Designing a helical minibinder against an ArnR1-like winged helix protein

The ArnR1-like winged helix-turn-helix domain-containing protein from Methanothrix poses a problem of mixed chemistry. Its largely helical site sets leucines, a valine and a tyrosine among charged and polar groups. A binder must cover the oily surface while leaving the polar groups with partners or access to water.

Target sequence, possibly one domain of the protein: MKRNRNEIISEILRICIKGARKTKVVYQANLNFRTADPYLQLLIKNDLIVSSQGPHVVYKTTEKGMNLMKAIDQVHSTLAEYQDSLPTPTSA

Starting binder, 64 residues long: MSDDEDEDEREALVMKAMKNLEDVLMDILREASGENREAAMELFDILMEDFPEEYEEWRRARRR

A model of the two together, with the target as the first chain:
């Protein structure tokens, strides 16, 4: 199974739309804490998610983050549709 | 030969989506300043590297 960093980025952004703790991100994106930390920091530094202070840190996707997520999802969607629906009469 | 018309339409849709992604990333990079500029460049490099590779892999999967 191949999962590129673009897939991981869009999945994290999606998980955090309504707010998520790091454990939820790690679990739902099928990552580990070591792998998730660099992604979360990258997204925070780019204002794609924000972290809240409190008894538990909650990550929430910003408007900018949702725009990036949608752009990534559009590429994947067009690739998936093409692969599923294209007839290829040529064989050799 | 195969019918290239459907392939051309699908490729155009993929390329349009990738162009839109590039535009979003350029906006992020343009707004970045100070230490965030490095993070914006890293994000740009990751996504603009991964999607061309994914597209090329997709093209190979359509081989014969």
């Amino acid at each position: 199974m191949k999962r590129n960093r673009n897939e991981i980025i869009s999945e994290i952004l999606r998980i955090c739309i309504k707010g998520a703790r790091k454990t939820k991100v790690v679990y739902q994106a099928n990552l580990n804490f070591r792998t998730a930390d660099p992604y979360l920091q990258l997204l925070i530094k780019n204002d794609l998610i924000v972290s809240s202070q409190g008894p538990h840190v909650v990550y929430k996707t910003t408007e900018k983050g949702m725009n990036l997520m949608k752009a990534i999802d559009q590429v994947h969607s067009t690739l998936a549709e093409y692969q599923d629906s294209l007839p290829t009469p040529t064989s050799a | 030969m195969s019918d290239d018309e459907d392939e051309d339409e699908r490729e155009a849709l993929v390329m349009k989506a990738m162009k839109n992604l590039e535009d979003v990333l350029m906006d992020i990079l343009r707004e970045a300043s100070g230490e965030n500029r490095e993070a914006a460049m890293e994000l740009f490099d990751i996504l603009m590297e991964d999607f061309p590779e994914e597209y090329e892999e997709w093209r190979r999967a359509r081989r014969r």

Every judgment of binding here comes from evaluating a predicted interface, so structures and outcomes alike are computed, not measured. The binder meets the target with two helices, and each step mutates the running best, initially the starting design. Residues belong to the binder unless marked as the target's.

1. L21→P + Y55→F is expected to give a far weaker binder. L21, in helix 1, originally rests against target A71 and V75, while Y55, in helix 2, grazes target L79. The variant cannot be placed reliably on the target. Proline lacks the backbone NH that a helix needs, making it the likelier culprit, though the mutations are not separated. The starting design stays.

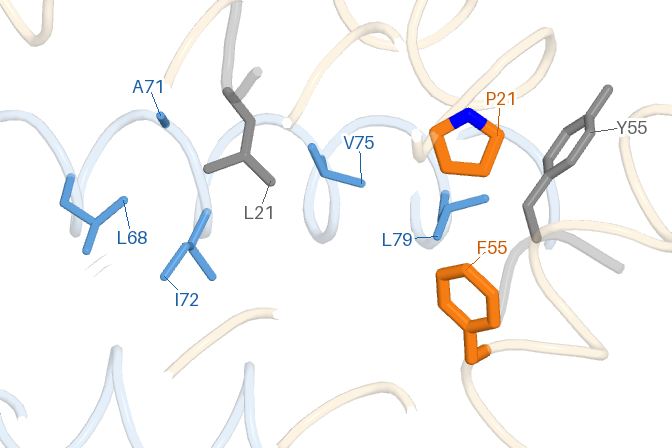
L21→P + Y55→F laid onto the earlier pose near target A71, V75 and L79, with old side chains gray, new ones orange and target residues blue. Throughout, dashed lines are the polar contacts of just the one model drawn; the text follows the consensus of the predictions, so the two can differ.

2. E7→L + D50→E + W58→L is expected to help. In helix 1, E7 hardly reaches target Y82, whereas L7 lies against target Y82, S85 and L86. In helix 2, E50 preserves the salt bridge to target R5 and the hydrogen bonds to the backbone of target R5 and N6. L58 keeps the tryptophan's contact with target L79 and adds target Y82 and Q83, while E11 gains a hydrogen bond to target Y82. Better enclosure of that tyrosine plausibly explains the gain. All three mutations carry forward.

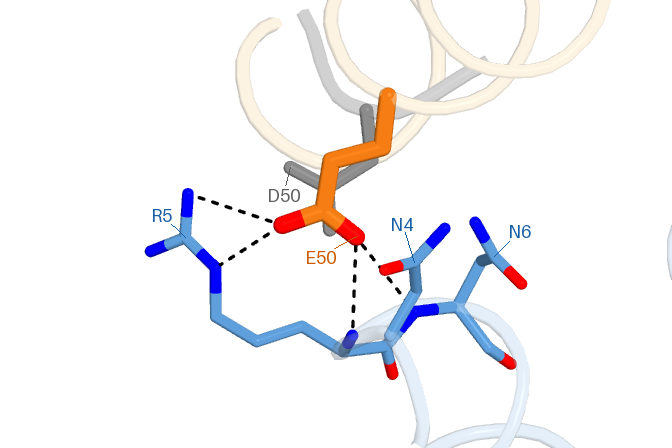
D50→E beside target N4, R5 and N6.

3. With R10→K + Y55→F, the design is expected to be a stronger binder. In helix 1, position 10 trades a salt bridge with target E81 for a hydrogen bond to target S85, staying against target Y82. F55 touches target L79 and Y82 just as Y55 does in the running best. Shedding a hydroxyl may suit this oily spot, but neither mutation can claim the credit alone. Both join the running best.

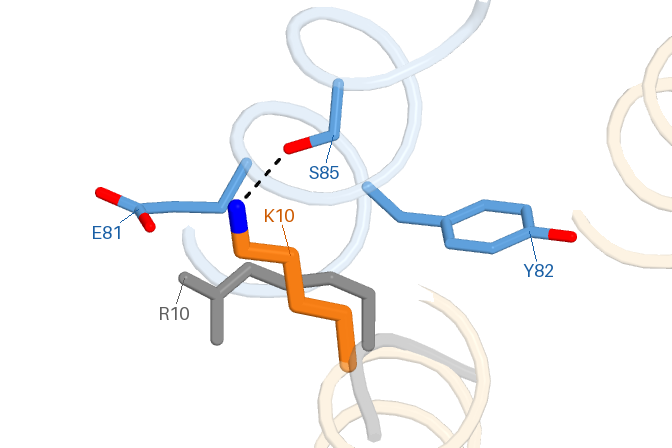
R10→K with target E81, Y82 and S85.

4. V14→A + A61→R is expected to hurt. V14, in helix 1, covers target T78 and L79, but the shorter alanine retains only the threonine. Near the end of helix 2, R61 rests on target L86, which A61 only brushes. Lost nonpolar packing or a poorly suited arginine could be responsible, and the pair is dropped.

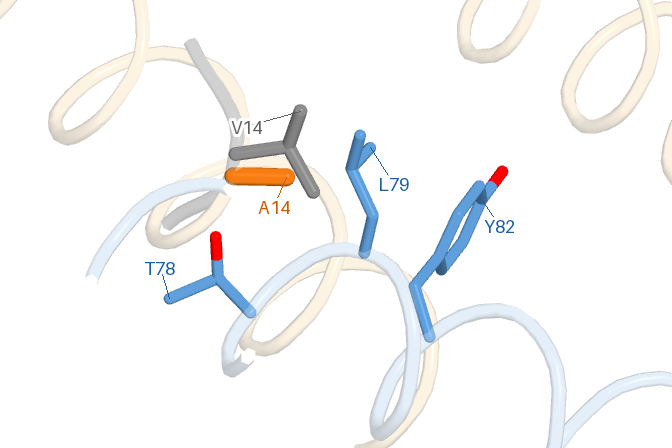
V14→A facing target T78, L79 and Y82.

5. D3→L + V14→A is expected to leave binding about the same. A14 again thins the contact with target T78 and L79, while L3, at the start of helix 1, reaches target P87 where D3 has no stable partner. Either the new contact offsets a loss, or alanine costs little and A61→R accounts for step 4. Neither mutation is kept.

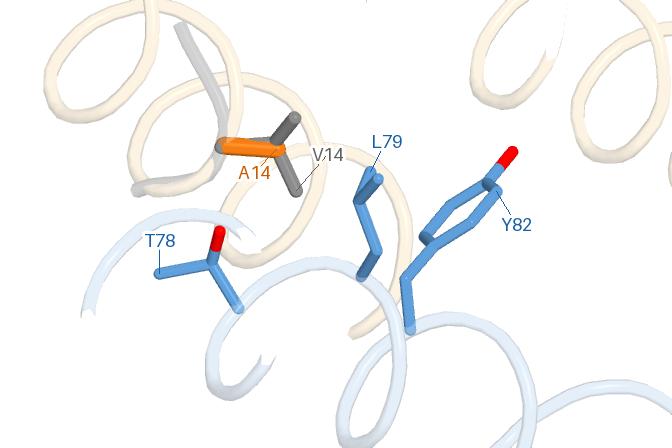
V14→A alongside target T78, L79 and Y82.

6. V24→I + A61→R is expected to make a weaker binder. V24 sits against target L68 from helix 1, yet the larger isoleucine only skims target N67, L68 and A71. R61 again meets target L86, and E11 loses its hydrogen bond to target Y82. Added bulk does not guarantee closer packing, and the running best stands.

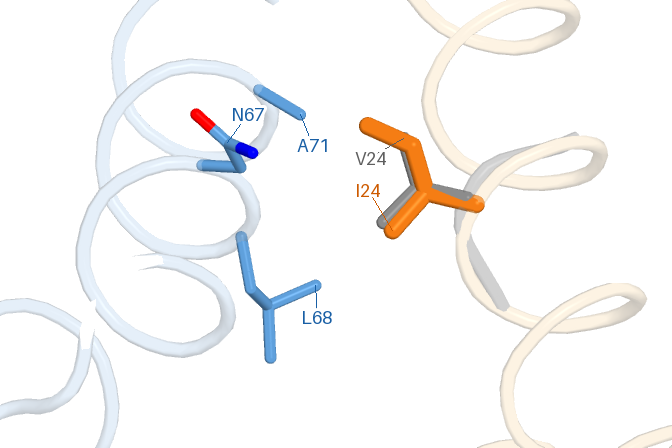
V24→I near target N67, L68 and A71.

7. L13→R + A61→R is expected to hurt binding. In helix 1, position 13 exchanges packing against target T78 for a salt bridge with target E81, while R61 merely grazes target Q83. An exposed salt bridge may repay little, since water already solvates both charges well. This pair is also discarded. A61→R is common to steps 4, 6 and 7, which casts suspicion on it without isolating it.

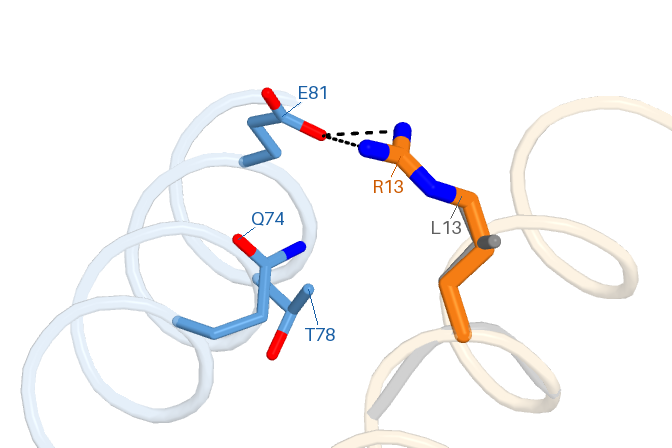
L13→R with target Q74, T78 and E81.

8. E42→F + E54→S is expected to make little difference. Both positions lie in helix 2. F42 leans on target L42 as the glutamate does, while S54 gives up the hydrogen bonds of E54 to target N4 and N6. Those bonds may be worth little, or other changes, such as N36 meeting target K45, may compensate. The running best is unchanged.

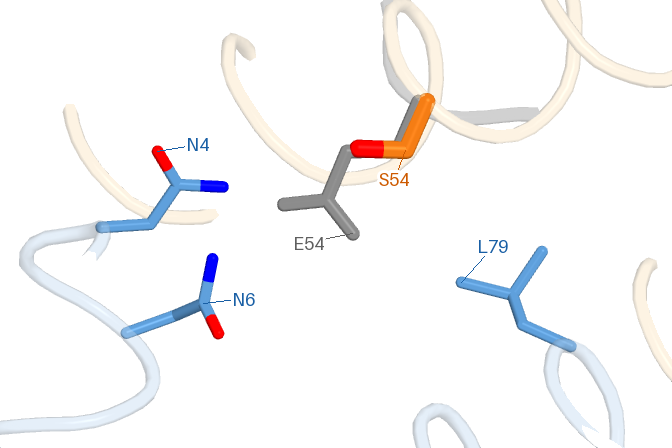
E54→S near target N4, N6 and L79.

9. After K10→L + F55→T, the design is expected to be a much weaker binder. L10 still touches target Y82, but its side chain cannot hydrogen-bond to target S85. T55 loses the ring's contacts with target L79 and Y82, and R59 also slips off that tyrosine. Uncovering this patch probably contributes, and the variant is set aside.

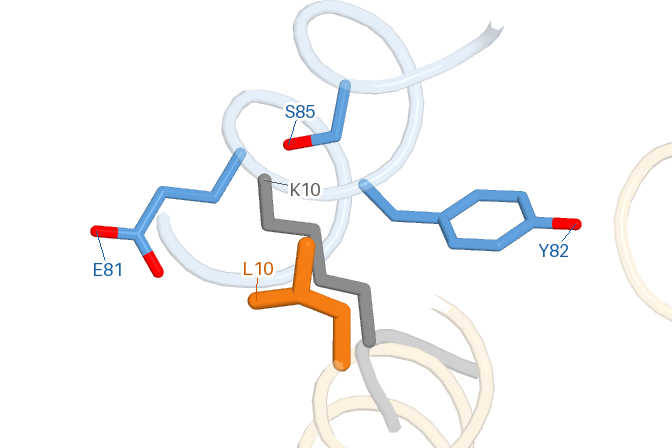
K10→L beside target E81, Y82 and S85.

10. I46→Q + E49→Q is expected to hurt. Both helix 2 positions face target R5. Q46 still lies against it, while Q49 loses the glutamate's faint contact. The contacts explain little, though arginine's hydrocarbon stem and positive tip may prefer the original nonpolar and acidic neighbors. Both originals stay.

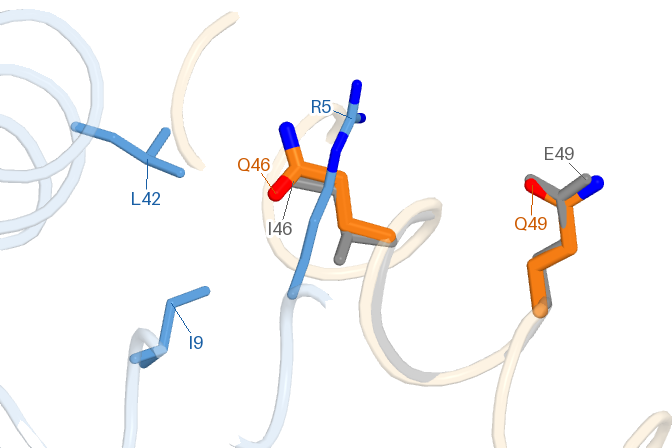
I46→Q + E49→Q with target R5, I9 and L42.

11. V14→L + A17→T + R62→L is expected to hurt badly. In helix 1, L14 extends to target Y82 and T17 adds a hydrogen bond to target T78, but in helix 2, L62 loses the arginine's contact with target L86. The E11 hydrogen bond to target Y82 and the E50 salt bridge to target R5 also vanish. Larger side chains may shift the whole binder, trading local gains for wider losses. None is retained.

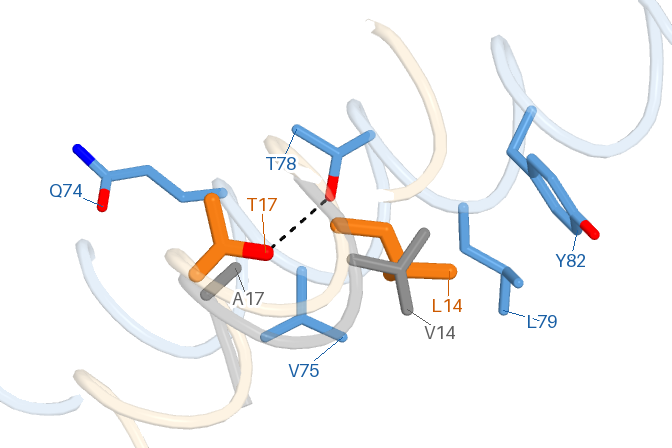
V14→L + A17→T facing target Q74, V75, T78, L79 and Y82.

12. L13→M + F51→I + L58→F is expected to yield a weaker binder. From helix 2, the F51 ring spans target N6, I72, V75, H76 and L79, whereas isoleucine reaches only target N6 and V75. M13 loosens its hold on target T78, and F58 swaps target L86 for target L79. Losing the broad reach of F51 seems the likeliest cause. The running best holds.

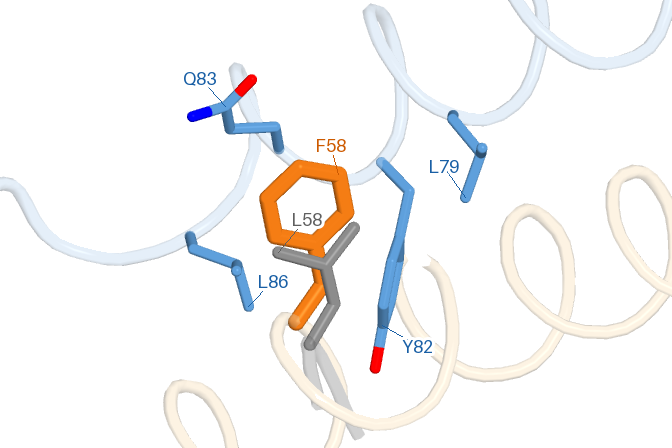
L58→F among target L79, Y82, Q83 and L86.

13. The variant V24→L + L58→F + R59→L is expected to be a far weaker binder. L24 keeps target L68 and adds target N67. Late in helix 2, however, F58 retains target Y82 but loses target Q83 and L86, and L59 gives up the arginine's contact with that tyrosine. Poorer coverage there may outweigh the gain, and all three are dropped.

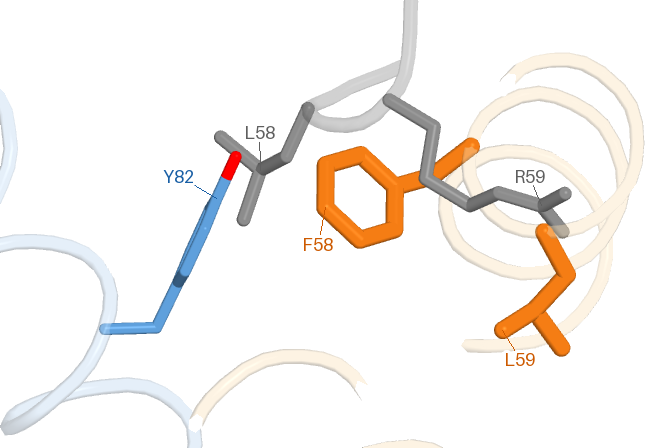
L58→F + R59→L beside target Y82, with the old binder laid onto the new pose.

14. V14→N + A17→I is expected to hurt greatly. Polar N14 scarcely meets target T78 and L79, which valine covers, while I17 adds target T78 to the alanine's contacts with target Q74 and V75. Farther along, L7 leaves target S85 and L86, and K10 loses its hydrogen bond. As in step 11, bulk at position 17 may displace helix 1, although position 14 changes both times. Neither mutation survives.

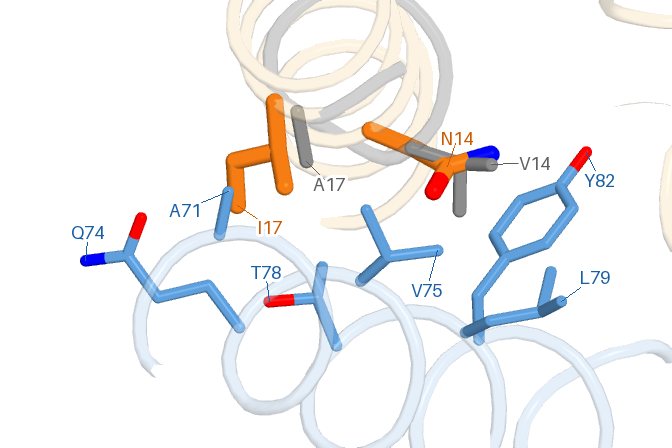
V14→N + A17→I near target Q74, V75, T78 and L79.

15. A39→S + F55→W + R59→N is expected to produce a much weaker binder. Early in helix 2, S39 stays against target K45 and still hydrogen-bonds to target N46, as A39 does through its backbone. W55 and N59 lose steady contact with the target, including target Y82, and E11 loses its hydrogen bond there. Together with step 9, this suggests that phenylalanine's size suits position 55. The variant is rejected.

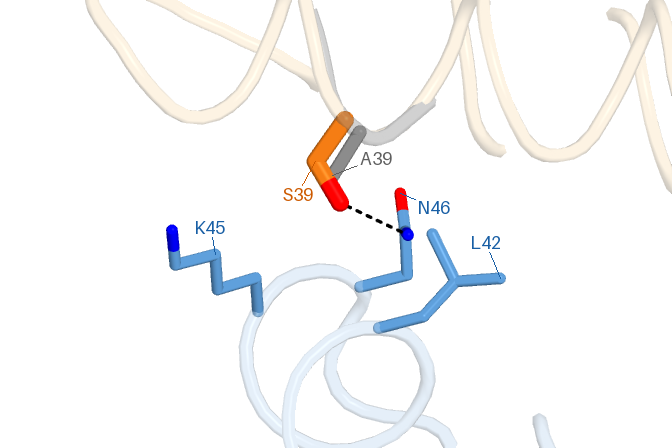
A39→S with target L42, K45 and N46.

16. L21→F + A39→M is expected to hurt severely. F21 adds target L68 and I72 to the leucine's contacts, and M39 adds target L42. Meanwhile L43 loses target L68, L47 shifts from target I72 to target I9 and L68, and E50 loses its bond to the backbone of target N6. The larger residues may be crowding a surface that is already filled. Neither carries forward.

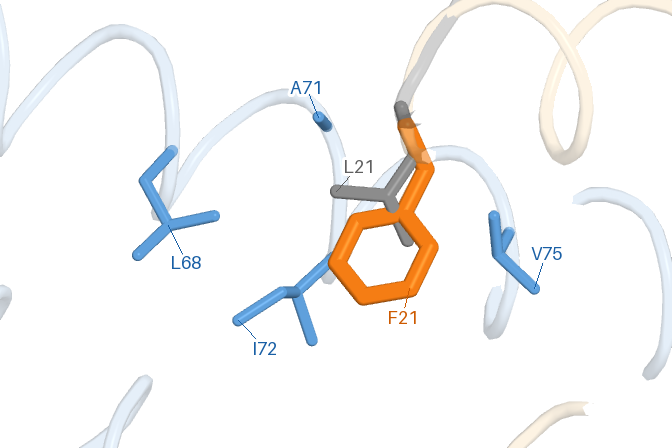
L21→F against target L68, A71, I72 and V75.

17. With V14→D + E42→I + F55→S, the design is expected to be a far weaker binder. No dependable pose emerges, so new contacts cannot be read. In the running best, E42 touches target L42, while V14 and F55 both cover target L79. Putting a charge beside that leucine while removing an aromatic ring plausibly undoes the patch. These mutations are discarded.

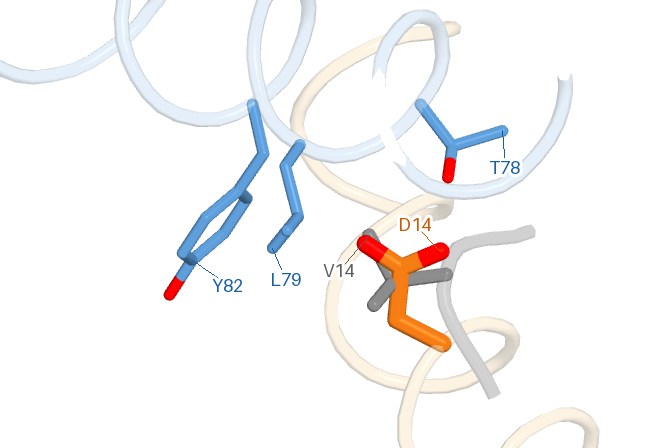
V14→D near target T78, L79 and Y82, with the variant laid onto the earlier pose.

The overall best is the design from step 3, carrying E7→L + R10→K + D50→E + Y55→F + W58→L. Its interface is predicted with confidence, and it is expected to be a far stronger binder than the starting design.

Final sequence: MSDDEDLDEKEALVMKAMKNLEDVLMDILREASGENREAAMELFDILMEEFPEEFEELRRARRR

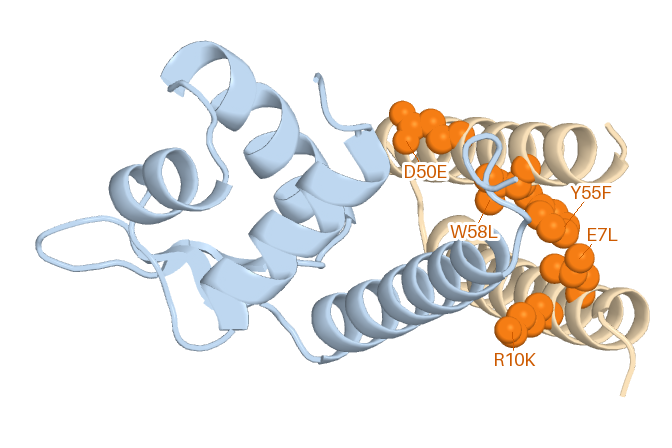
The final complex, with the target pale blue, the binder pale orange and side chains that differ from the start as orange spheres.

The predictions favor a closely fitted nonpolar strip along the target helix from L68 to L79. The binder supplies it with compact V14 and A17, aliphatic M18, L21, V24, L43 and L47, and the broad ring of F51. Around target Y82 and L86, they favor leucines at 7 and 58 and phenylalanine at 55, flanked by R59 and R62, with K10 and E11 hydrogen-bonding to target S85 and Y82 respectively.

At the polar edges, the favored design sets acidic E50 against target R5 and the adjoining backbone, pairs E31 with target K64, and offers the backbone of A39 and A40 to target N46. Because the mutations come in groups, individual preferences remain inferences. With that caution, the predictions argue against proline within helix 1, polar residues at 14, extra bulk at 17, 21, 24 or 39, arginine at 61, and replacing either phenylalanine with a small side chain. They favor a new contact chiefly when the surrounding fit survives.